Side-chain recognition in a minibinder for the Mth938-like domain-containing protein

The starting design is a helical minibinder of 68 residues that lays its first and third helices against strands and helices of its target, the Mth938-like domain-containing protein.

Target sequence: MHIDSSSFGNIRINGCDYSSDVIIYPDRVDSRWWRMEGHRLQENDIKEILRMAPQILIVGTGQDDRMKIDPQLKTLLEQKGIELFAAITPEACKLHNKLMKSNKSVVTALHLTC

Starting design: GPPPSPSERWRFSQRFFRILVNADDEEEAARAIAEIEAIASESGNPRFADLFDLFIDVLEAEARSHHQ

Binder helix 1 covers a hydrophobic patch around target Phe85 and Leu95, with salt bridges to target Glu83 and Glu91 on either side. The following loop and helix 3 meet the target's Lys94, Lys98, Lys101 and Lys104. All structures and outcomes here are computed predictions, and real binding may differ. Each variant is compared with the parent sequence, the best design up to that point.

1. Q14L replaces a helix 1 glutamine that hydrogen-bonds to the backbone of target Leu84 and rests against Phe85. The predicted effect is strongly negative, and the parent sequence stays. No reliable binding pose emerges, possibly because a leucine side chain cannot hydrogen-bond to the target strand.

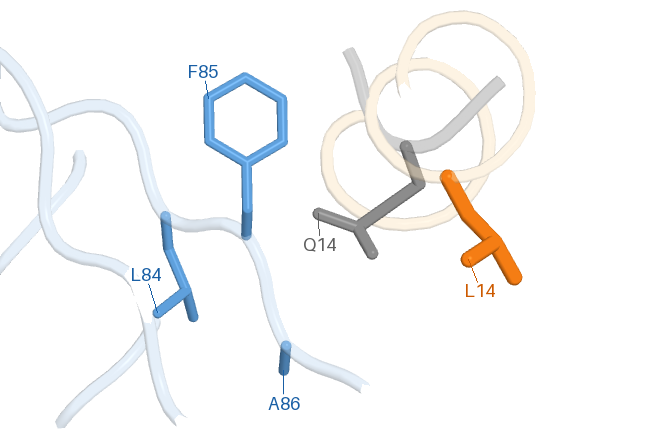
Q14L, with the old side chain in gray, the new one in orange and target Leu84, Phe85 and Ala86 in blue. The close-ups each come from a single predicted structure, whose polar contacts are dashed; the text counts only contacts that most of the models share.

2. S65Y changes a serine near the end of helix 3 that hydrogen-bonds to target Lys101. The variant ranks worse and is dropped. Tyrosine lies against the lysine without that bond, and binder Val58 loses touch with target Lys98. A bulky ring seems a poor exchange for the polar interaction.

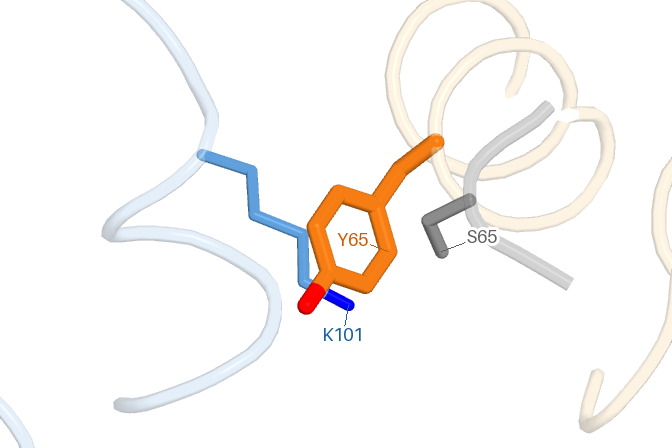
S65Y beside target Lys101.

3. V21E alters a helix 1 valine that contacts target Phe85, Glu91 and Leu95, its backbone bonding to target Lys94. Computed binding goes down, so valine remains. The glutamate gives up Phe85 and Leu95 and sits near target Glu91. Lost hydrophobic contact and charge repulsion probably outweigh the salt bridges gained elsewhere.

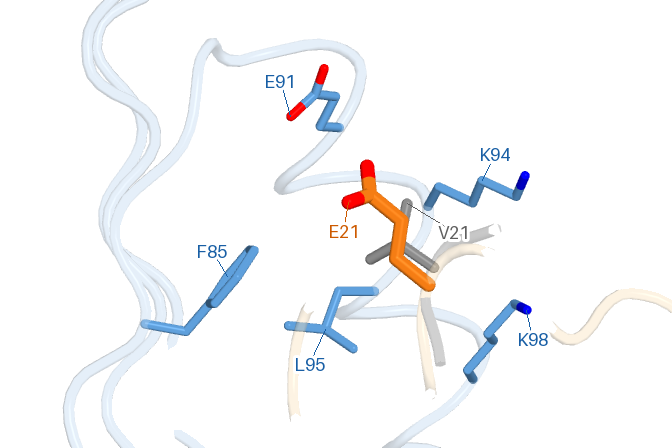
V21E among target Phe85, Glu91, Lys94, Leu95 and Lys98.

4. L54D exchanges a helix 3 leucine that leans on target Lys104. The ranking is essentially unchanged, and leucine is retained. Aspartate keeps that contact and hydrogen-bonds to target Ser102 and the backbone of Asn103. These bonds may only repay the cost of stripping water from a carboxylate.

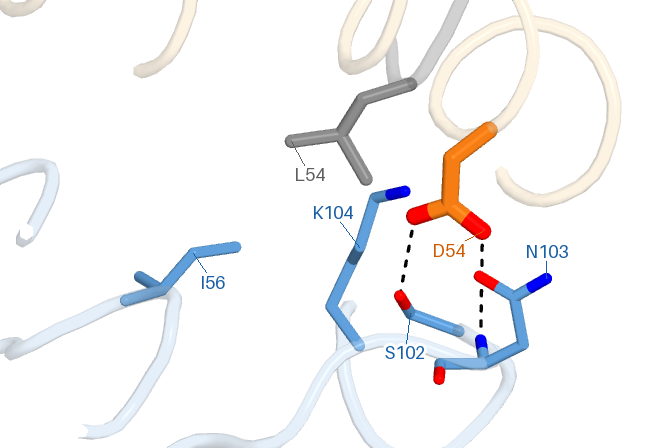
L54D with target Ile56, Ser102, Asn103 and Lys104.

5. R18N shortens a helix 1 residue that forms a salt bridge with target Glu91. The substitution is expected to hurt and is set aside. Asparagine merely grazes target Phe85, and binder Gln14 loses its bond to target Leu84. A long, positive side chain appears better suited to this acidic neighbor.

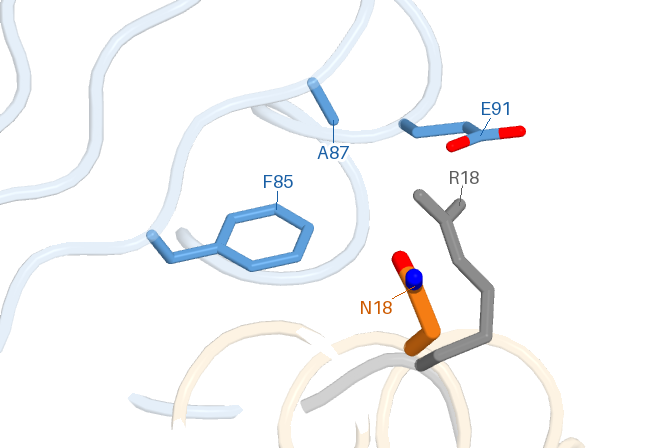
R18N near target Phe85, Ala87 and Glu91.

6. Q14M puts methionine in place of the glutamine that touches target Phe85 and bonds to the Leu84 backbone. This variant ranks far worse and is discarded. It has no well-defined bound position. Methionine resembles glutamine in length and flexibility, so, taken with leucine, it suggests that the amide is what matters.

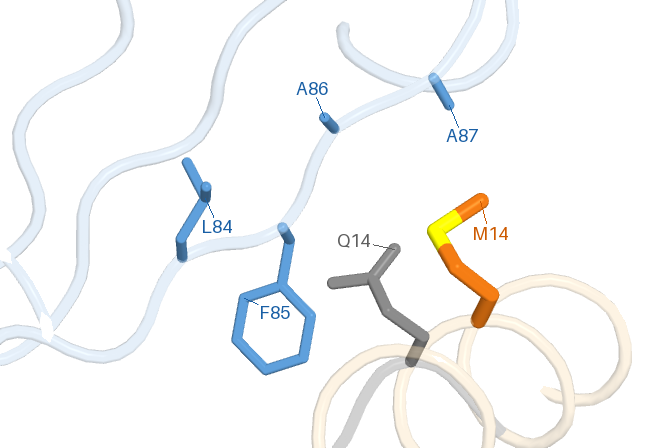
Q14M along the target strand from Leu84 to Ala87.

7. V21D introduces aspartate where valine meets target Phe85, Glu91 and Leu95. It is predicted to impair binding severely, and valine again stays. The binder can no longer be placed with any certainty. Aspartate presumably shares glutamate's mismatch with this site, and it is also less favorable in a helix.

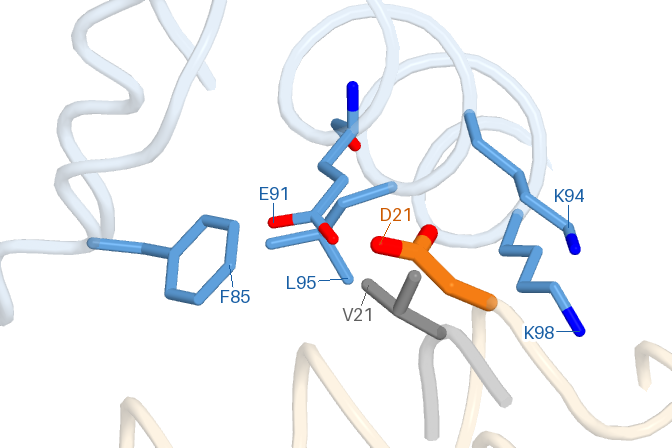
V21D laid onto the parent's pose, with target Phe85, Glu91, Lys94, Leu95 and Lys98.

8. F17I replaces a helix 1 ring that contacts target Ile56, Glu83, Phe85 and Leu95. Computed binding goes up, and the variant becomes the parent sequence. Isoleucine keeps only Phe85 and Leu95, but binder Trp10 now reaches target Ala86 and binder Ser13 meets target Phe85. Binder Gln14 moves its hydrogen bond from the backbone of target Leu84 to that of Ala86, while binder Leu20 loses its Leu95 contact and its bond to Lys98. The smaller side chain may let the helix settle more favorably along the strand.

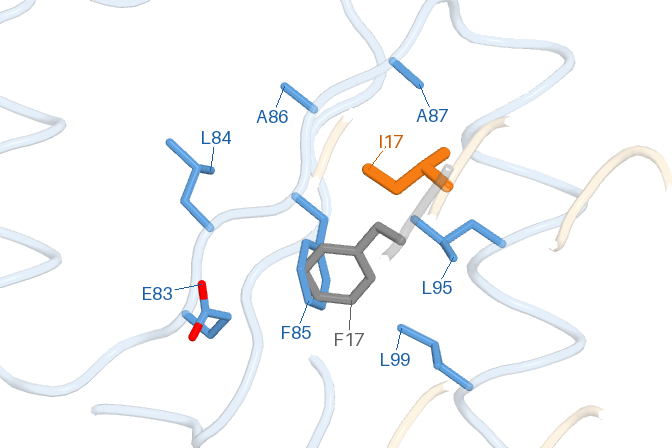
F17I facing target Glu83 to Ala87, Leu95 and Leu99.

9. R9E/L51F changes a helix 1 arginine paired with target Glu83 and a helix 3 leucine touching target Phe85. Together they are expected to hurt greatly, and neither is kept. Binder Glu9 finds no lasting partner, Phe51 contacts target Glu83 and Phe85, and binder Ser13 leaves Phe85. The broken salt bridge is a plausible cause, though the larger ring may contribute.

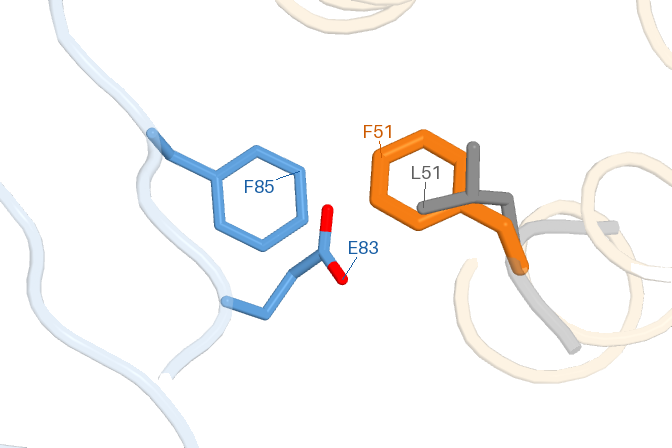
The L51F substitution of this pair, with target Glu83 and Phe85.

10. F55R/E62W alters two helix 3 residues: Phe55 rests on target Phe85, and Glu62 lies along target Lys98 in a salt bridge. Computed binding falls steeply, leaving the parent sequence in place. No dependable complex is predicted. A charge on the hydrophobic patch or the loss of the ion pair could each be responsible.

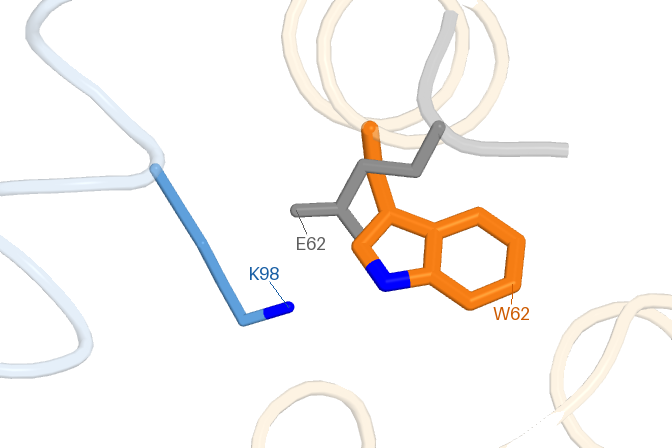
The E62W substitution near target Lys98, with the variant laid onto the parent's pose.

11. P6R/S65E replaces a helix 1 proline touching target Glu78 and the helix 3 serine, which has no persistent target contact in this parent. The predicted effect is positive, and both substitutions are carried forward. Binder Arg6 forms a salt bridge with target Glu78, and binder Glu65 and Glu62 both pair with target Lys101. Binder Leu20 regains its backbone bond to target Lys98. Complementary charges at both ends of the interface probably help, although neither substitution is tested alone.

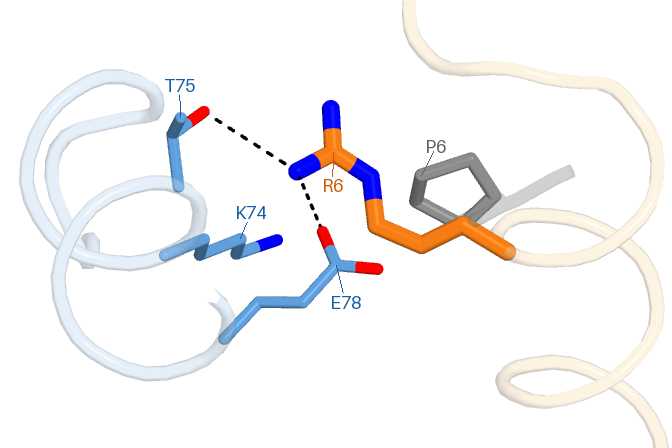
The P6R substitution of this pair, with target Lys74, Thr75 and Glu78.

12. L20K/E62F changes binder Leu20, which touches target Lys98 and bonds to it through the backbone, and binder Glu62, which bridges target Lys98 and Lys101. The pair ranks far worse and is abandoned. It yields no trustworthy pose. Adding a positive charge and removing a negative one beside these lysines is likely unfavorable, but the two effects cannot be separated.

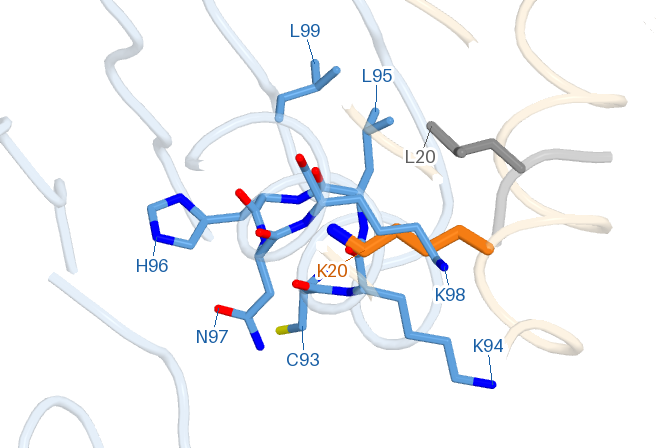
The L20K substitution beside target Cys93 to Leu99, with the variant laid onto the parent's pose.

13. E62D shortens the same glutamate, the partner of target Lys98 and Lys101. The predicted effect is neutral, and glutamate stays. Aspartate preserves both salt bridges, although binder Leu20 loses its bond to target Lys98. Charge seems to matter more here than reach, perhaps because lysines are flexible.

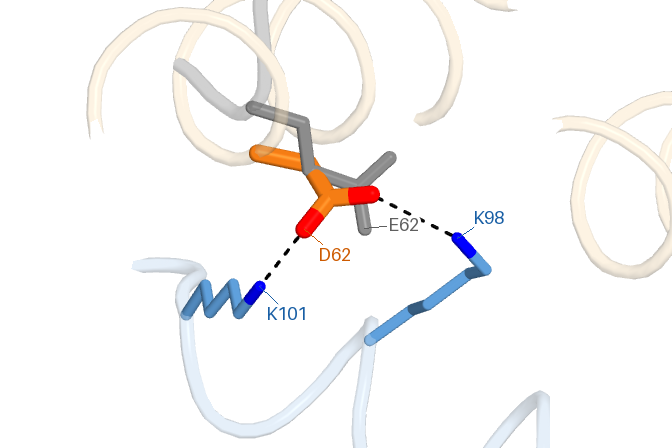
E62D with target Lys98 and Lys101.

14. F16L exchanges a helix 1 phenylalanine that has no sustained contact with the target. The variant ranks better and becomes the parent sequence. Leucine makes no such contact either, so the interface contacts do not explain the gain.

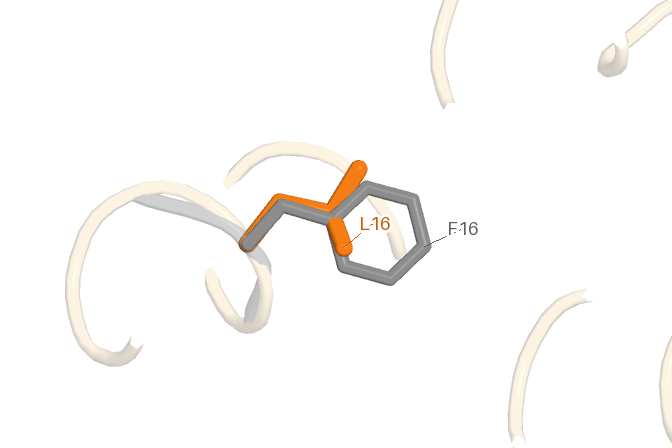
F16L, with no target residue near enough to be drawn.

15. I17L swaps the isoleucine on target Phe85 and Leu95 for its isomer. The substitution is predicted to impair binding and is not adopted. Leucine keeps both contacts and even adds target Ala87. Since isoleucine outranks phenylalanine too, its β-branched shape may count for more than a wider reach.

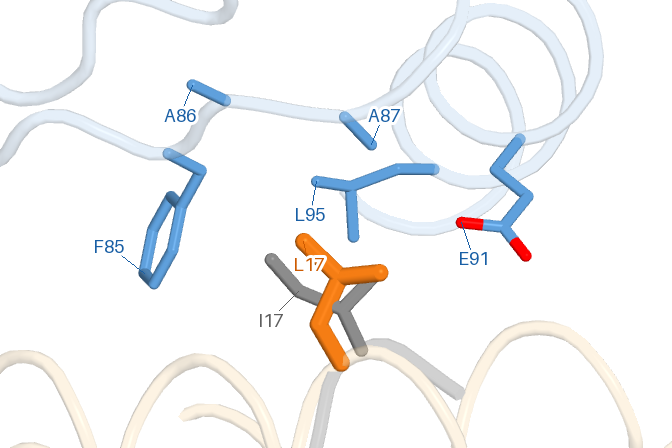
I17L against target Phe85, Ala86, Ala87, Glu91 and Leu95.

16. A23D alters a loop alanine whose backbone hydrogen-bonds to target Lys98. The predicted effect is negative, so alanine remains. Aspartate retains the bond and adds a salt bridge to that lysine. However, binder Leu20 loses its bond to Lys98, and binder Val58 and Glu62 lose packing against target Ser102 and Lys101, respectively. The new ion pair may disturb an existing network.

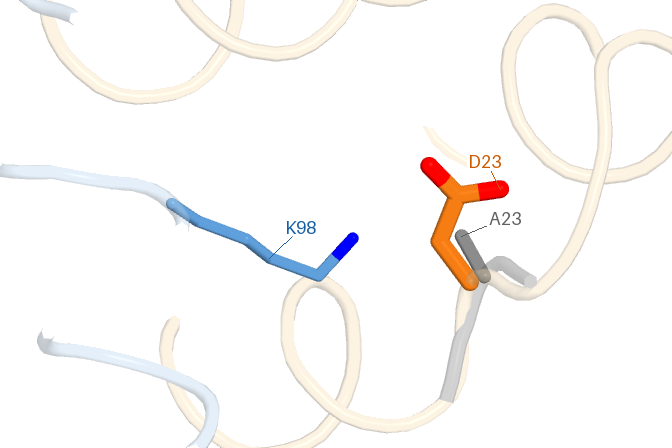
A23D next to target Lys98.

17. P2R replaces a proline in the binder's N-terminal loop that has no regular target partner. Computed binding holds about level, and the parent sequence is unchanged. Arginine also fails to engage the target, presumably because it lies too far away.

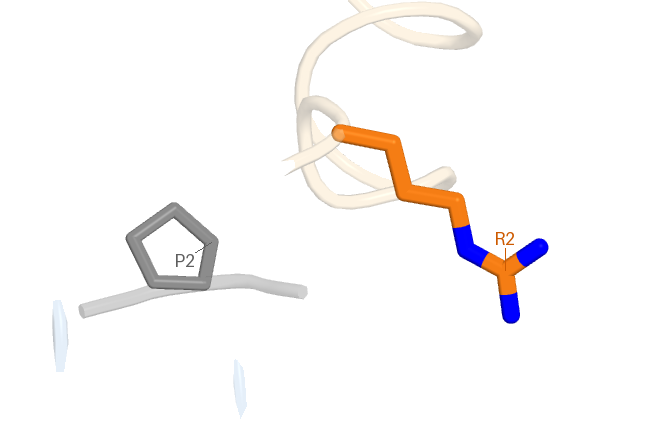
P2R, with the old binder laid onto the new pose and no target residue near enough to be drawn.

18. R18K changes the helix 1 arginine, which in this parent only brushes target Glu91. The variant ranks about the same, and arginine is kept. Lysine settles against Glu91 and forms a salt bridge. In contrast to asparagine, either long, positive side chain appears adequate.

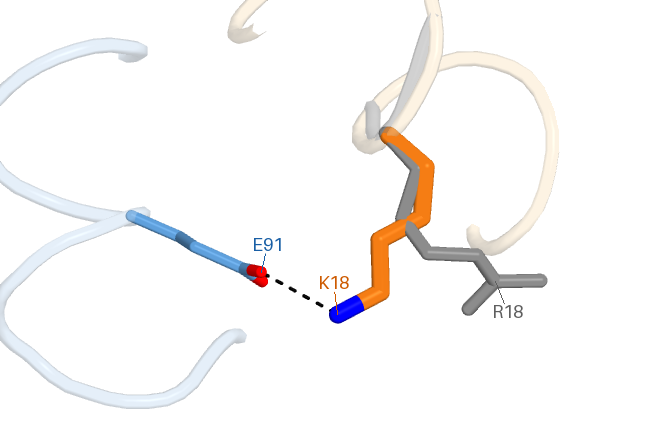
R18K beside target Glu91.

The best design overall carries P6R/F16L/F17I/S65E. It ranks far better than the starting design, and its interface is predicted with confidence.

Final design: GPPPSRSERWRFSQRLIRILVNADDEEEAARAIAEIEAIASESGNPRFADLFDLFIDVLEAEAREHHQ

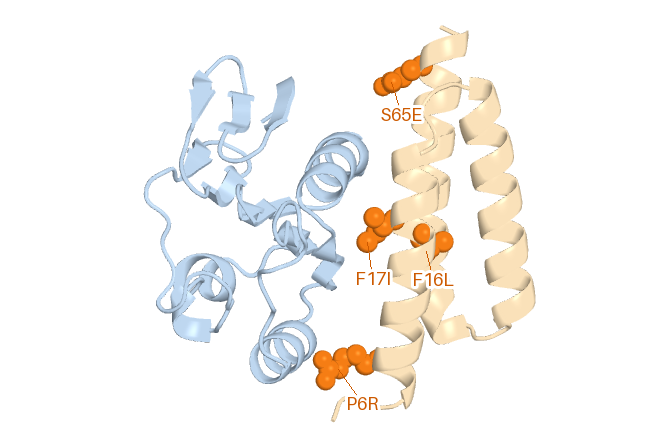
The final complex, with the target in pale blue, the binder in pale orange and the side chains changed by P6R/F16L/F17I/S65E as orange spheres.

The predictions favor a hydrophobic center bordered by complementary charges. Binder Ile17, Leu51, Leu54 and Phe55 gather around target Phe85, while Ile17 and Val21 cover target Leu95. Isoleucine is preferred to phenylalanine or leucine at binder position 17, and glutamine at 14 supplies a hydrogen bond to the target strand. Away from the interface, leucine is preferred to phenylalanine at 16.

Around that center, the favored design places positive side chains at binder positions 6, 9 and 18, toward target Glu78, Glu83 and Glu91. It places acids at 62 and 65, toward target Lys98 and Lys101. The predictions argue against hydrophobic replacements at binder position 14, acids at 21, asparagine at 18, aspartate at 23 and tyrosine at 65. Reversing the charge at 9, removing it at 62 and adding positive charge at 20 or 55 also look unfavorable, though that evidence comes only from paired substitutions.